A binder for the Halobacterial output domain-containing protein, from Halobacteria, faces a chemically mixed site. Nonpolar side chains lie among acidic and basic ones, beside a strand whose backbone offers hydrogen bonds. Covering the oily parts risks burying a charge without a partner.

Target sequence: MSSSMAESILSRIADHEGVEPETLDPPLYRVIDPEALEELFRDTTGRVAFSYHGYDVTVDDEGFVVVADGREE

Starting design, an 84-residue minibinder: SAFSKKTLRLLKRLLVFAFRNFPGFASEAGKGGFEVELDDFSLIIRGKNVEASDKEKALEFLESIKDEISEEVYERYKKAIEAQ

Folding the sequences together gives this model.
């Protein structure tokens, strides 16, 4: 919860589902270490993609978050 | 083409975390995935498929986390990387 990247991921998915970010289950930190993502991108150009809550999530070194439905919505 | 010690440690945290929290995405039945692309290295794990731009580096990562994952997962991904 102390990570701005985590907040961005949660907000994008919550907006997609029409819910509040706090209601997403499981919590993001059970799936990916958001602090590790932020630290990695402080010194490194690149991107990481993973699956969360049925979505394909991509984040990059500029903090940009892309969310795509991994299946028909 | 070697990662800095810091970068390697962070990648290991990300991969171990994904494998421990979503062991199903490492199986044939799993549909989730994990992808990382950096300047000189990429690793894509999706279900039973593994693609790595540098097989030796990918195997080195797998070895470094073998104590954090099951032997079954380790052998599966090792074979997949070597078969590319």
């Amino acid at each position: 919860m102390s990570s701005s990247m985590a907040e961005s991921i949660l907000s994008r998915i919550a907006d997609h589902e029409g819910v509040e970010p706090e209601t997403l289950d499981p919590p993001l930190y059970r799936v990916i270490d958001p602090e590790a993502l932020e630290e990695l991108f402080r010194d490194t150009t690149g991107r990481v993609a993973f699956s969360y809550h049925g979505y394909d999530v991509t984040v990059d070194d500029e903090g940009f978050v892309v969310v795509a439905d991994g299946r028909e919505e | 083409s070697a990662f800095s010690k810091k970068t390697l440690r962070l990648l290991k945290r990300l991969l171990v975390f994904a494998f421990r929290n979503f062991p199903g995405f490492a199986s044939e039945a799993g549909k989730g995935g994990f992808e990382v692309e950096l300047d000189d290295f990429s690793l894509i794990i999706r279900g039973k498929n593994v693609e790595a731009s540098d097989k030796e580096k990918a195997l080195e990562f797998l070895e470094s986390i073998k104590d954090e994952i099951s032997e079954e997962v380790y052998e599966r991904y090792k074979k997949a990387i070597e078969a590319q």

All structures and binding effects here are computed estimates that experiments would have to confirm. Changes are always made in the binder, while residues in three-letter form belong to the target unless called the binder's.

The starting design lays its first helix across Ile32, Asp33, Ala36, Leu37, Glu39 and Leu40. Its first strand pairs with the target strand from Arg47 to Ser51.

## Round 1

Problem: If lysine 6 to asparagine, glutamate 35 to isoleucine and glutamate 37 to glutamine were the only differences from the starting design, would binding remain the same?

Solution: Yes, roughly, by prediction, and the changes are not kept. Salt bridges to Asp43 and Arg47 disappear, but the strand's backbone hydrogen bonds survive. The binder's Arg9 gains a bridge to Glu39, which may compensate.

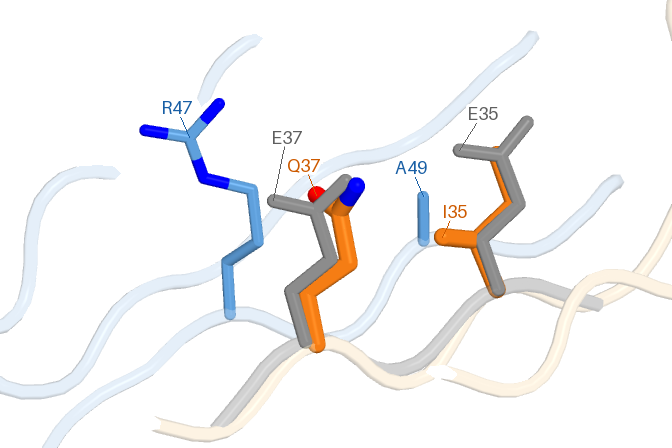
Glutamate 37 to glutamine and glutamate 35 to isoleucine near Arg47 and Ala49, with old side chains gray, new ones orange and target residues blue. These views use one predicted model apiece and draw its polar contacts as dashes; the text goes by what most predictions agree on, which may be fewer bonds.

## Round 2

Problem: Assume leucine 14 to valine and alanine 18 to serine are introduced in the helix. Is binding predicted to drop?

Solution: No, it is predicted to stay about level, so the starting design remains. The shorter valine loses Ala36 but still touches Ile32 and Leu37. Position 18, which only grazed Val31, has little to lose.

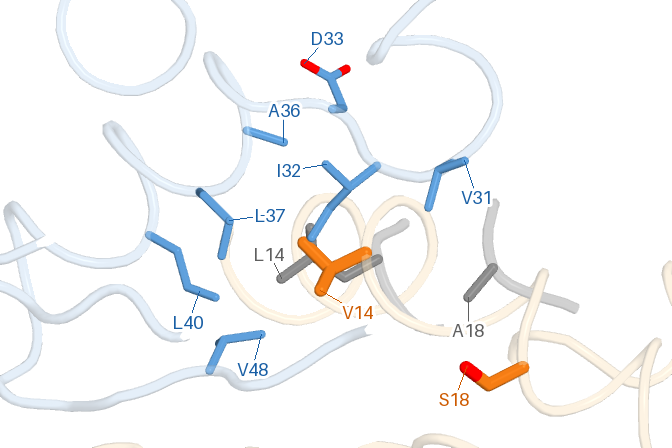
Leucine 14 to valine and alanine 18 to serine near Val31, Ile32, Ala36 and Leu37.

## Round 3

Problem: Would leucine 10 to phenylalanine, phenylalanine 17 to leucine and phenylalanine 34 to tyrosine hurt binding?

Solution: Yes, they are predicted to hurt badly and are dropped. No reliable bound arrangement emerges. Position 34 rested against nonpolar Ile32 and Val48, where a hydroxyl might lack a partner, but either helix change could be responsible.

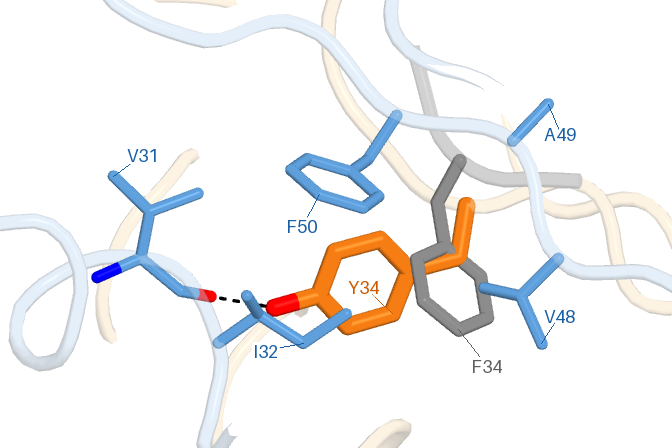
Phenylalanine 34 to tyrosine near Ile32, Val48 and Phe50.

## Round 4

Problem: With phenylalanine 17 to alanine, glycine 33 to phenylalanine and glutamate 35 to isoleucine, would binding remain the same?

Solution: No, predicted binding increases, making this the best design so far. Glycine 33 offered only backbone hydrogen bonds to Ser51, whereas phenylalanine keeps them and covers Ala49, Phe50, Ser51 and Asp56. That added surface may outweigh the helix's reduced contact from Tyr29 to Asp33 and position 35's lost bridge to Arg47, though no change is isolated.

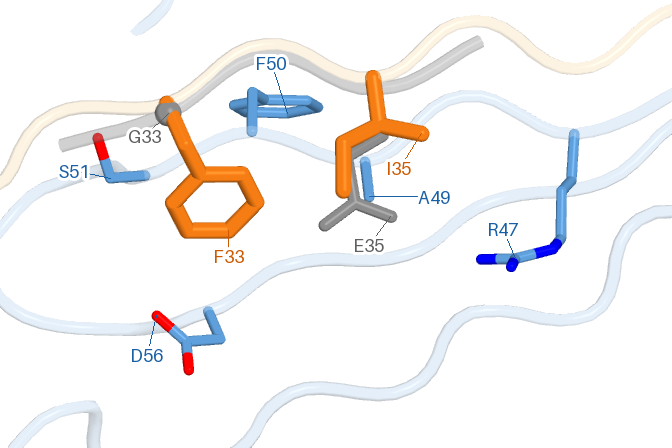
Glycine 33 to phenylalanine and glutamate 35 to isoleucine near Arg47, Ala49, Phe50, Ser51 and Asp56.

## Round 5

Problem: Assume leucine 10 to arginine and glutamate 28 to glutamine are introduced. Is binding predicted to drop?

Solution: No, it is predicted to rise, and both changes carry forward. Arginine loses Ala36 but still lies against Glu39 and Leu40, adding a salt bridge to Glu39. In the loop, glutamine hydrogen-bonds to Ser51, where glutamate made no lasting contact. Either could explain the gain.

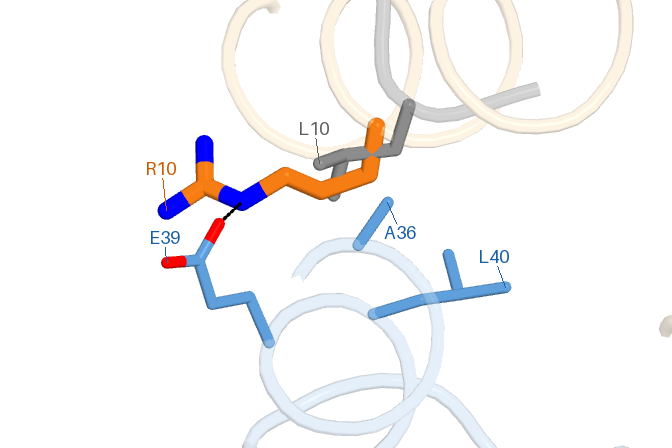
Leucine 10 to arginine near Ala36, Glu39 and Leu40.

## Round 6

Problem: Would phenylalanine 33 to glycine and isoleucine 35 to glutamate hurt binding?

Solution: Yes, the predicted loss is large, and both reversals are rejected. Glutamate regains its bridge to Arg47 and the backbone pairing holds, but the ring's cover over Ala49, Phe50, Ser51 and Asp56 vanishes. Since isoleucine 35 brought no evident gain in round 1, the ring is the likelier contributor.

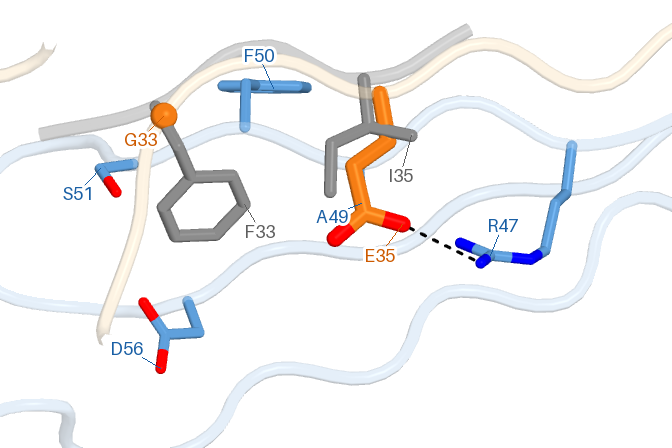
Phenylalanine 33 to glycine and isoleucine 35 to glutamate near Arg47, Ala49, Phe50 and Ser51.

## Round 7

Problem: If arginine 13 to leucine and leucine 14 to tryptophan were the only differences from the best design so far, would binding remain the same?

Solution: No, predicted binding falls sharply, so neither stays. Leucine cannot replace arginine's salt bridges to Asp33 and Glu39. Tryptophan reaches Val48 and Phe50, but the binder's Phe34 loses Ile32, which suggests crowding.

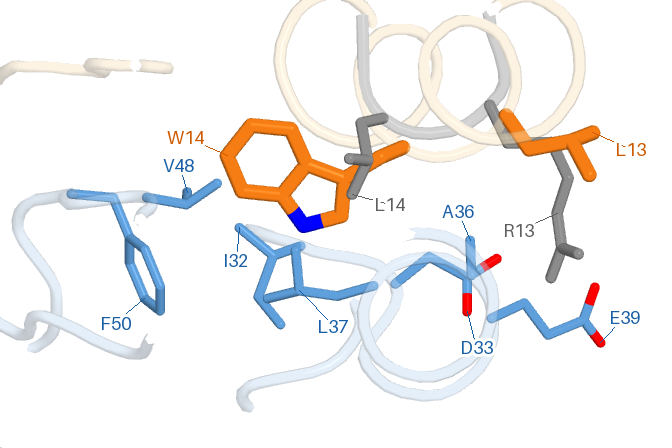
Leucine 14 to tryptophan and arginine 13 to leucine near Ile32, Asp33, Glu39 and Phe50.

## Round 8

Problem: Assume arginine 13 to histidine is introduced alone. Is binding predicted to drop?

Solution: Yes, it is predicted to drop steeply, so arginine stays. Histidine, shorter and mostly uncharged, only brushes Asp33, Ala36 and Glu39, and the salt bridges from this position are gone. This acidic patch appears to need both reach and positive charge.

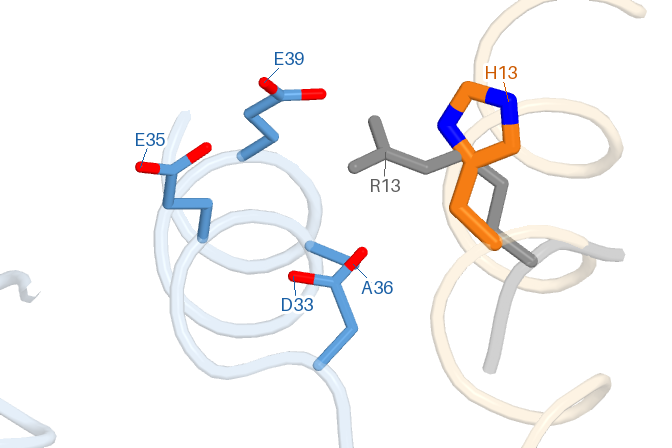
Arginine 13 to histidine near Asp33, Ala36 and Glu39.

## Round 9

Problem: Would valine 36 to alanine and aspartate 39 to proline hurt binding?

Solution: Yes, they should hurt greatly by prediction, and are discarded. Alanine no longer reaches Val48, and proline loses a faint contact with Thr45. Proline also restricts the loop backbone and may disturb the adjoining strand, so the blame cannot be divided.

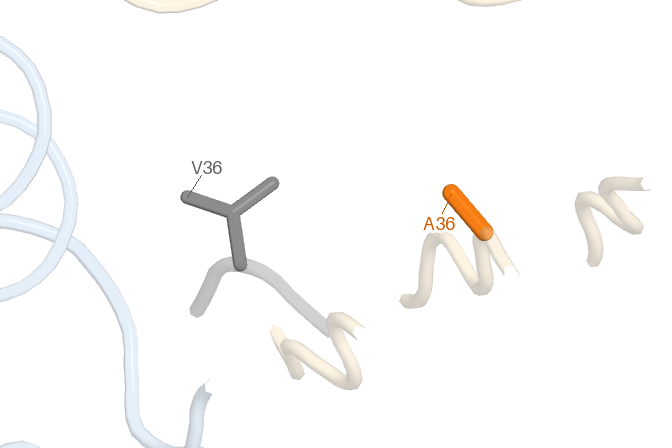
Valine 36 to alanine, with the old binder overlaid on the new pose and no target residue near enough to draw.

## Round 10

Problem: If phenylalanine 34 to glutamine were the only difference, would binding remain the same?

Solution: No, predicted binding decreases drastically, and phenylalanine stays. The ring sat against Ile32 and Val48, and with glutamine the complex cannot be placed with confidence. A polar amide is probably a poor filler for this oily space between the target's helix and strand.

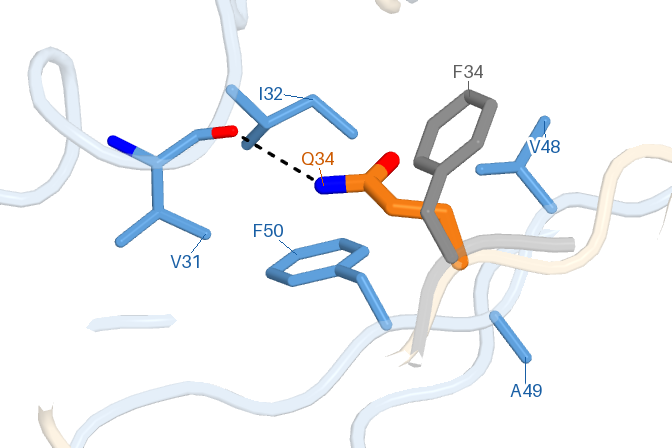
Phenylalanine 34 to glutamine near Ile32, Val48 and Phe50.

## Round 11

Problem: Assume arginine 10 to threonine, lysine 31 to glutamine and valine 36 to isoleucine are introduced. Is binding predicted to drop?

Solution: No, it is predicted to hold about level, and the set is not adopted. Threonine touches Ala36, Glu39 and Leu40 without a salt bridge, while the binder's Lys6 regains Asp43. Isoleucine keeps Val48, and position 31 still just skims Ser51. Charge at position 10 seems dispensable in this setting.

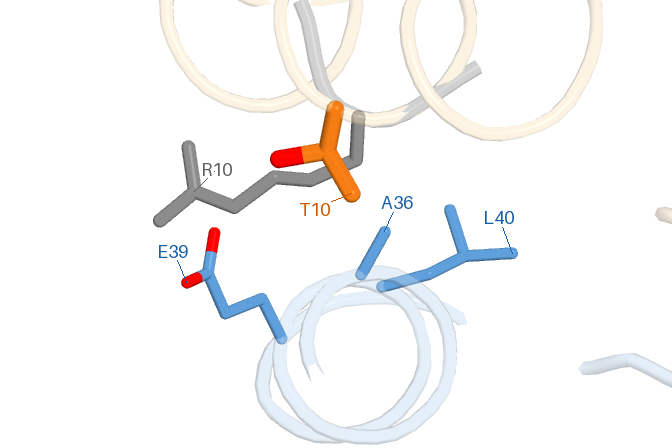
Arginine 10 to threonine near Ala36, Glu39 and Leu40.

## Round 12

Problem: Would leucine 11 to isoleucine hurt binding?

Solution: No, it is predicted to help, and it joins the best design so far. Leucine had no stable target contact, and isoleucine only grazes Leu40, while the binder's Thr7 loses a hydrogen bond to Thr44. These contacts do not explain the gain.

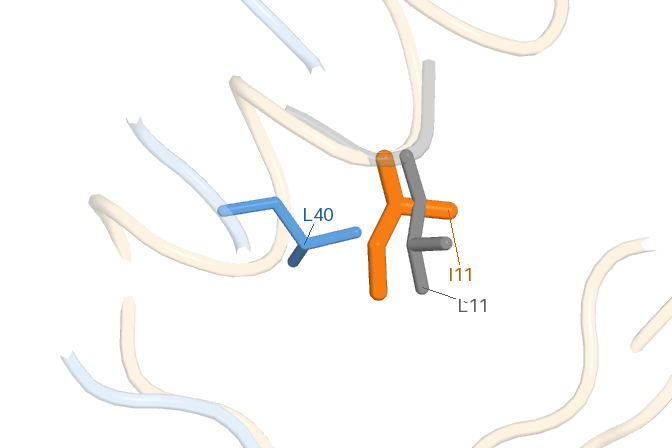
Leucine 11 to isoleucine near Leu40.

## Round 13

Problem: With leucine 14 to threonine, lysine 31 to arginine and glutamate 37 to alanine, would binding remain the same?

Solution: No, predicted binding is far weaker, and all are dropped. No dependable complex is modelled. Threonine brings a hydroxyl to the position that faced oily Leu37, and alanine cannot bridge to Arg47 as glutamate did. Either may contribute, while position 31 had only marginal contacts.

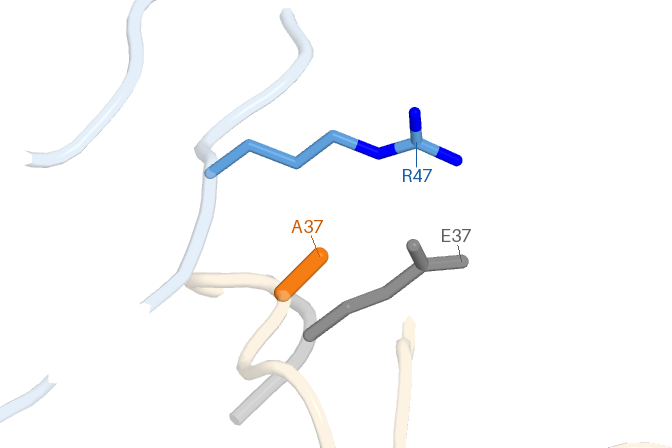
Glutamate 37 to alanine near Arg47.

## Round 14

Problem: Assume asparagine 21 to glutamate is introduced in the helix. Is binding predicted to drop?

Solution: Yes, a large drop is predicted, so asparagine stays. Glutamate keeps Val31 and gains a salt bridge to Arg30, but the binder's Phe34 loses Val48. Perhaps the new pairing shifts the binder at the expense of nonpolar packing.

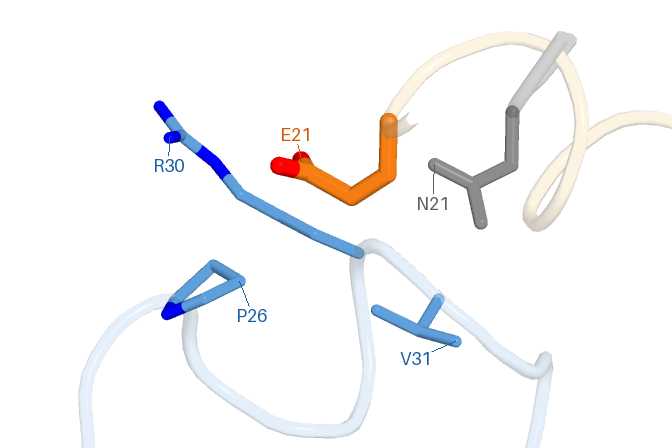
Asparagine 21 to glutamate near Pro26, Arg30 and Val31.

## Round 15

Problem: Would leucine 14 to isoleucine hurt binding?

Solution: Yes, it is predicted to hurt considerably, and leucine remains. Isoleucine touches Ala36 and Leu40 as well as leucine's partner Leu37, so the contacts do not account for the loss. Branching near the backbone is not a full explanation either, because valine was tolerated in round 2, albeit in an earlier design.

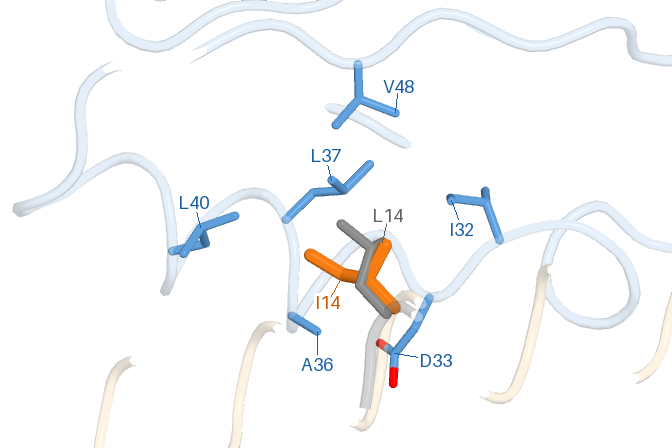
Leucine 14 to isoleucine near Ala36, Leu37 and Leu40.

## Round 16

Problem: If phenylalanine 33 to histidine were the only difference, would binding remain the same?

Solution: No, predicted binding falls a long way, so phenylalanine is retained. Histidine covers the same Ala49, Phe50, Ser51 and Asp56 and even adds a hydrogen bond to Ser51. The larger, less polar ring probably suits this surface better, being easier to take out of water.

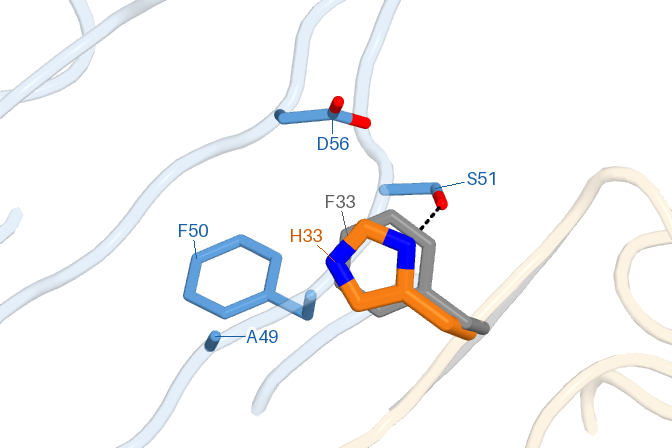
Phenylalanine 33 to histidine near Ala49, Phe50, Ser51 and Asp56.

## Round 17

Problem: Assume leucine 14 to tryptophan, phenylalanine 33 to serine and leucine 38 to tyrosine are introduced. Is binding predicted to drop?

Solution: Yes, it is predicted to drop heavily, and none is kept. No credible bound structure results, so causes are uncertain. Serine removes the ring from the target's strand, while larger side chains must fit beside Leu37 and near Leu40, Phe41 and Thr44.

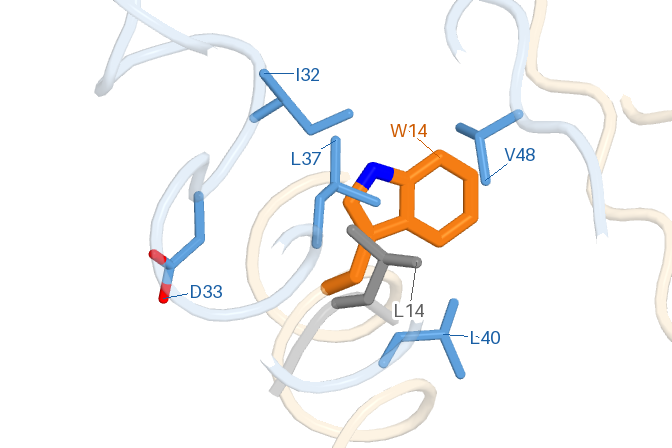
Leucine 14 to tryptophan near Ile32, Leu37, Leu40 and Val48.

## Round 18

Problem: Would isoleucine 11 to tyrosine, leucine 14 to phenylalanine and glutamine 28 to histidine hurt binding?

Solution: Yes, the predicted harm is severe, and the set is rejected. Tyrosine presses on Leu40, and phenylalanine extends beyond Leu37 to Ile32, Ala36, Leu40 and Val48. However, the binder's Arg10 loses its packing against Glu39 and Leu40, hinting at crowding, and position 28 loses its hydrogen bond to Ser51.

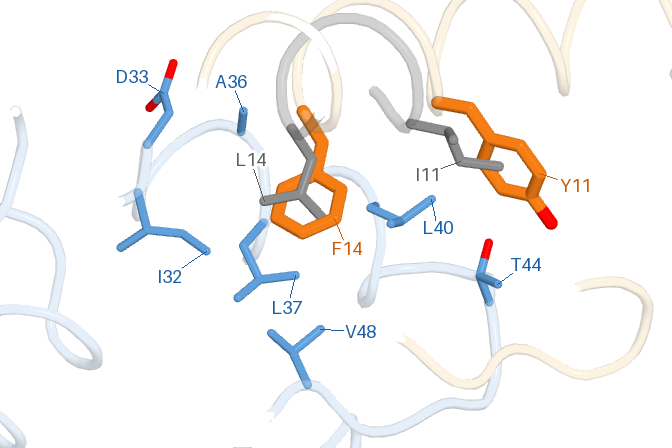
Leucine 14 to phenylalanine and isoleucine 11 to tyrosine near Ile32, Leu37, Leu40 and Val48.

## Round 19

Problem: With lysine 31 to phenylalanine and phenylalanine 34 to isoleucine, would binding remain the same?

Solution: No, predicted binding is much weaker, and neither stays. Position 31 remains peripheral, only brushing Ser51. Isoleucine touches Phe50 instead of Ile32 and Val48, suggesting that a nonpolar side chain of another shape cannot replace the ring, although the changes are not separated.

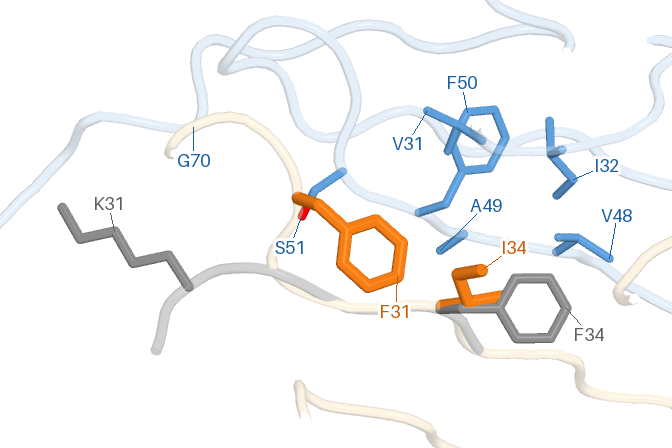
Phenylalanine 34 to isoleucine and lysine 31 to phenylalanine near Ile32, Val48, Phe50 and Ser51.

## What this target wants

The overall best design comes from round 12 and is predicted to bind far better than the start. It carries leucine 10 to arginine, leucine 11 to isoleucine, phenylalanine 17 to alanine, glutamate 28 to glutamine, glycine 33 to phenylalanine and glutamate 35 to isoleucine.

Final design: SAFSKKTLRRIKRLLVAAFRNFPGFASQAGKGFFIVELDDFSLIIRGKNVEASDKEKALEFLESIKDEISEEVYERYKKAIEAQ

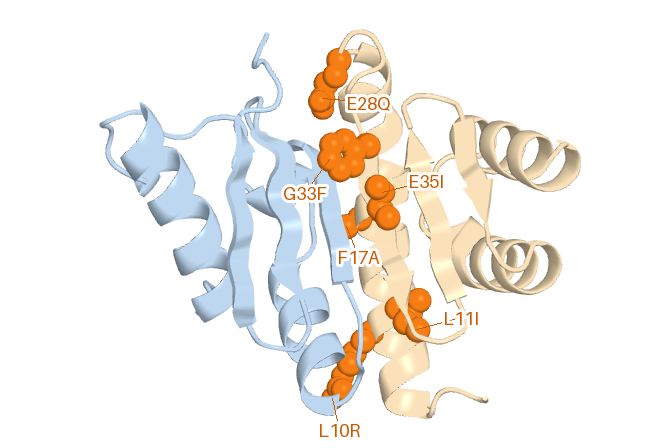
The whole final complex, with the target pale blue, the binder pale orange and side chains that differ from the start as orange spheres.

The predictions favor a binder strand that pairs with Arg47, Ala49 and Ser51 through its backbone and carries phenylalanine at both 33 and 34. One ring covers the target's strand, and the other meets Ile32 and Val48. Valine or isoleucine at 36 maintains contact with Val48.

On the helix, they favor arginine at 13 for Asp33 and Glu39, leucine at 14 against Leu37, isoleucine at 11 and asparagine over glutamate at 21. Position 10 is more permissive, though its arginine finishes bridged to Asp43. Alanine 17 and glutamine 28 belong to improved designs but are never tested alone.

The predictions argue against polar replacements for the rings, loss of the arginine at 13 and, less certainly, bulky aromatics at 14. An extra salt bridge, hydrogen bond or nonpolar contact does not by itself promise better predicted binding.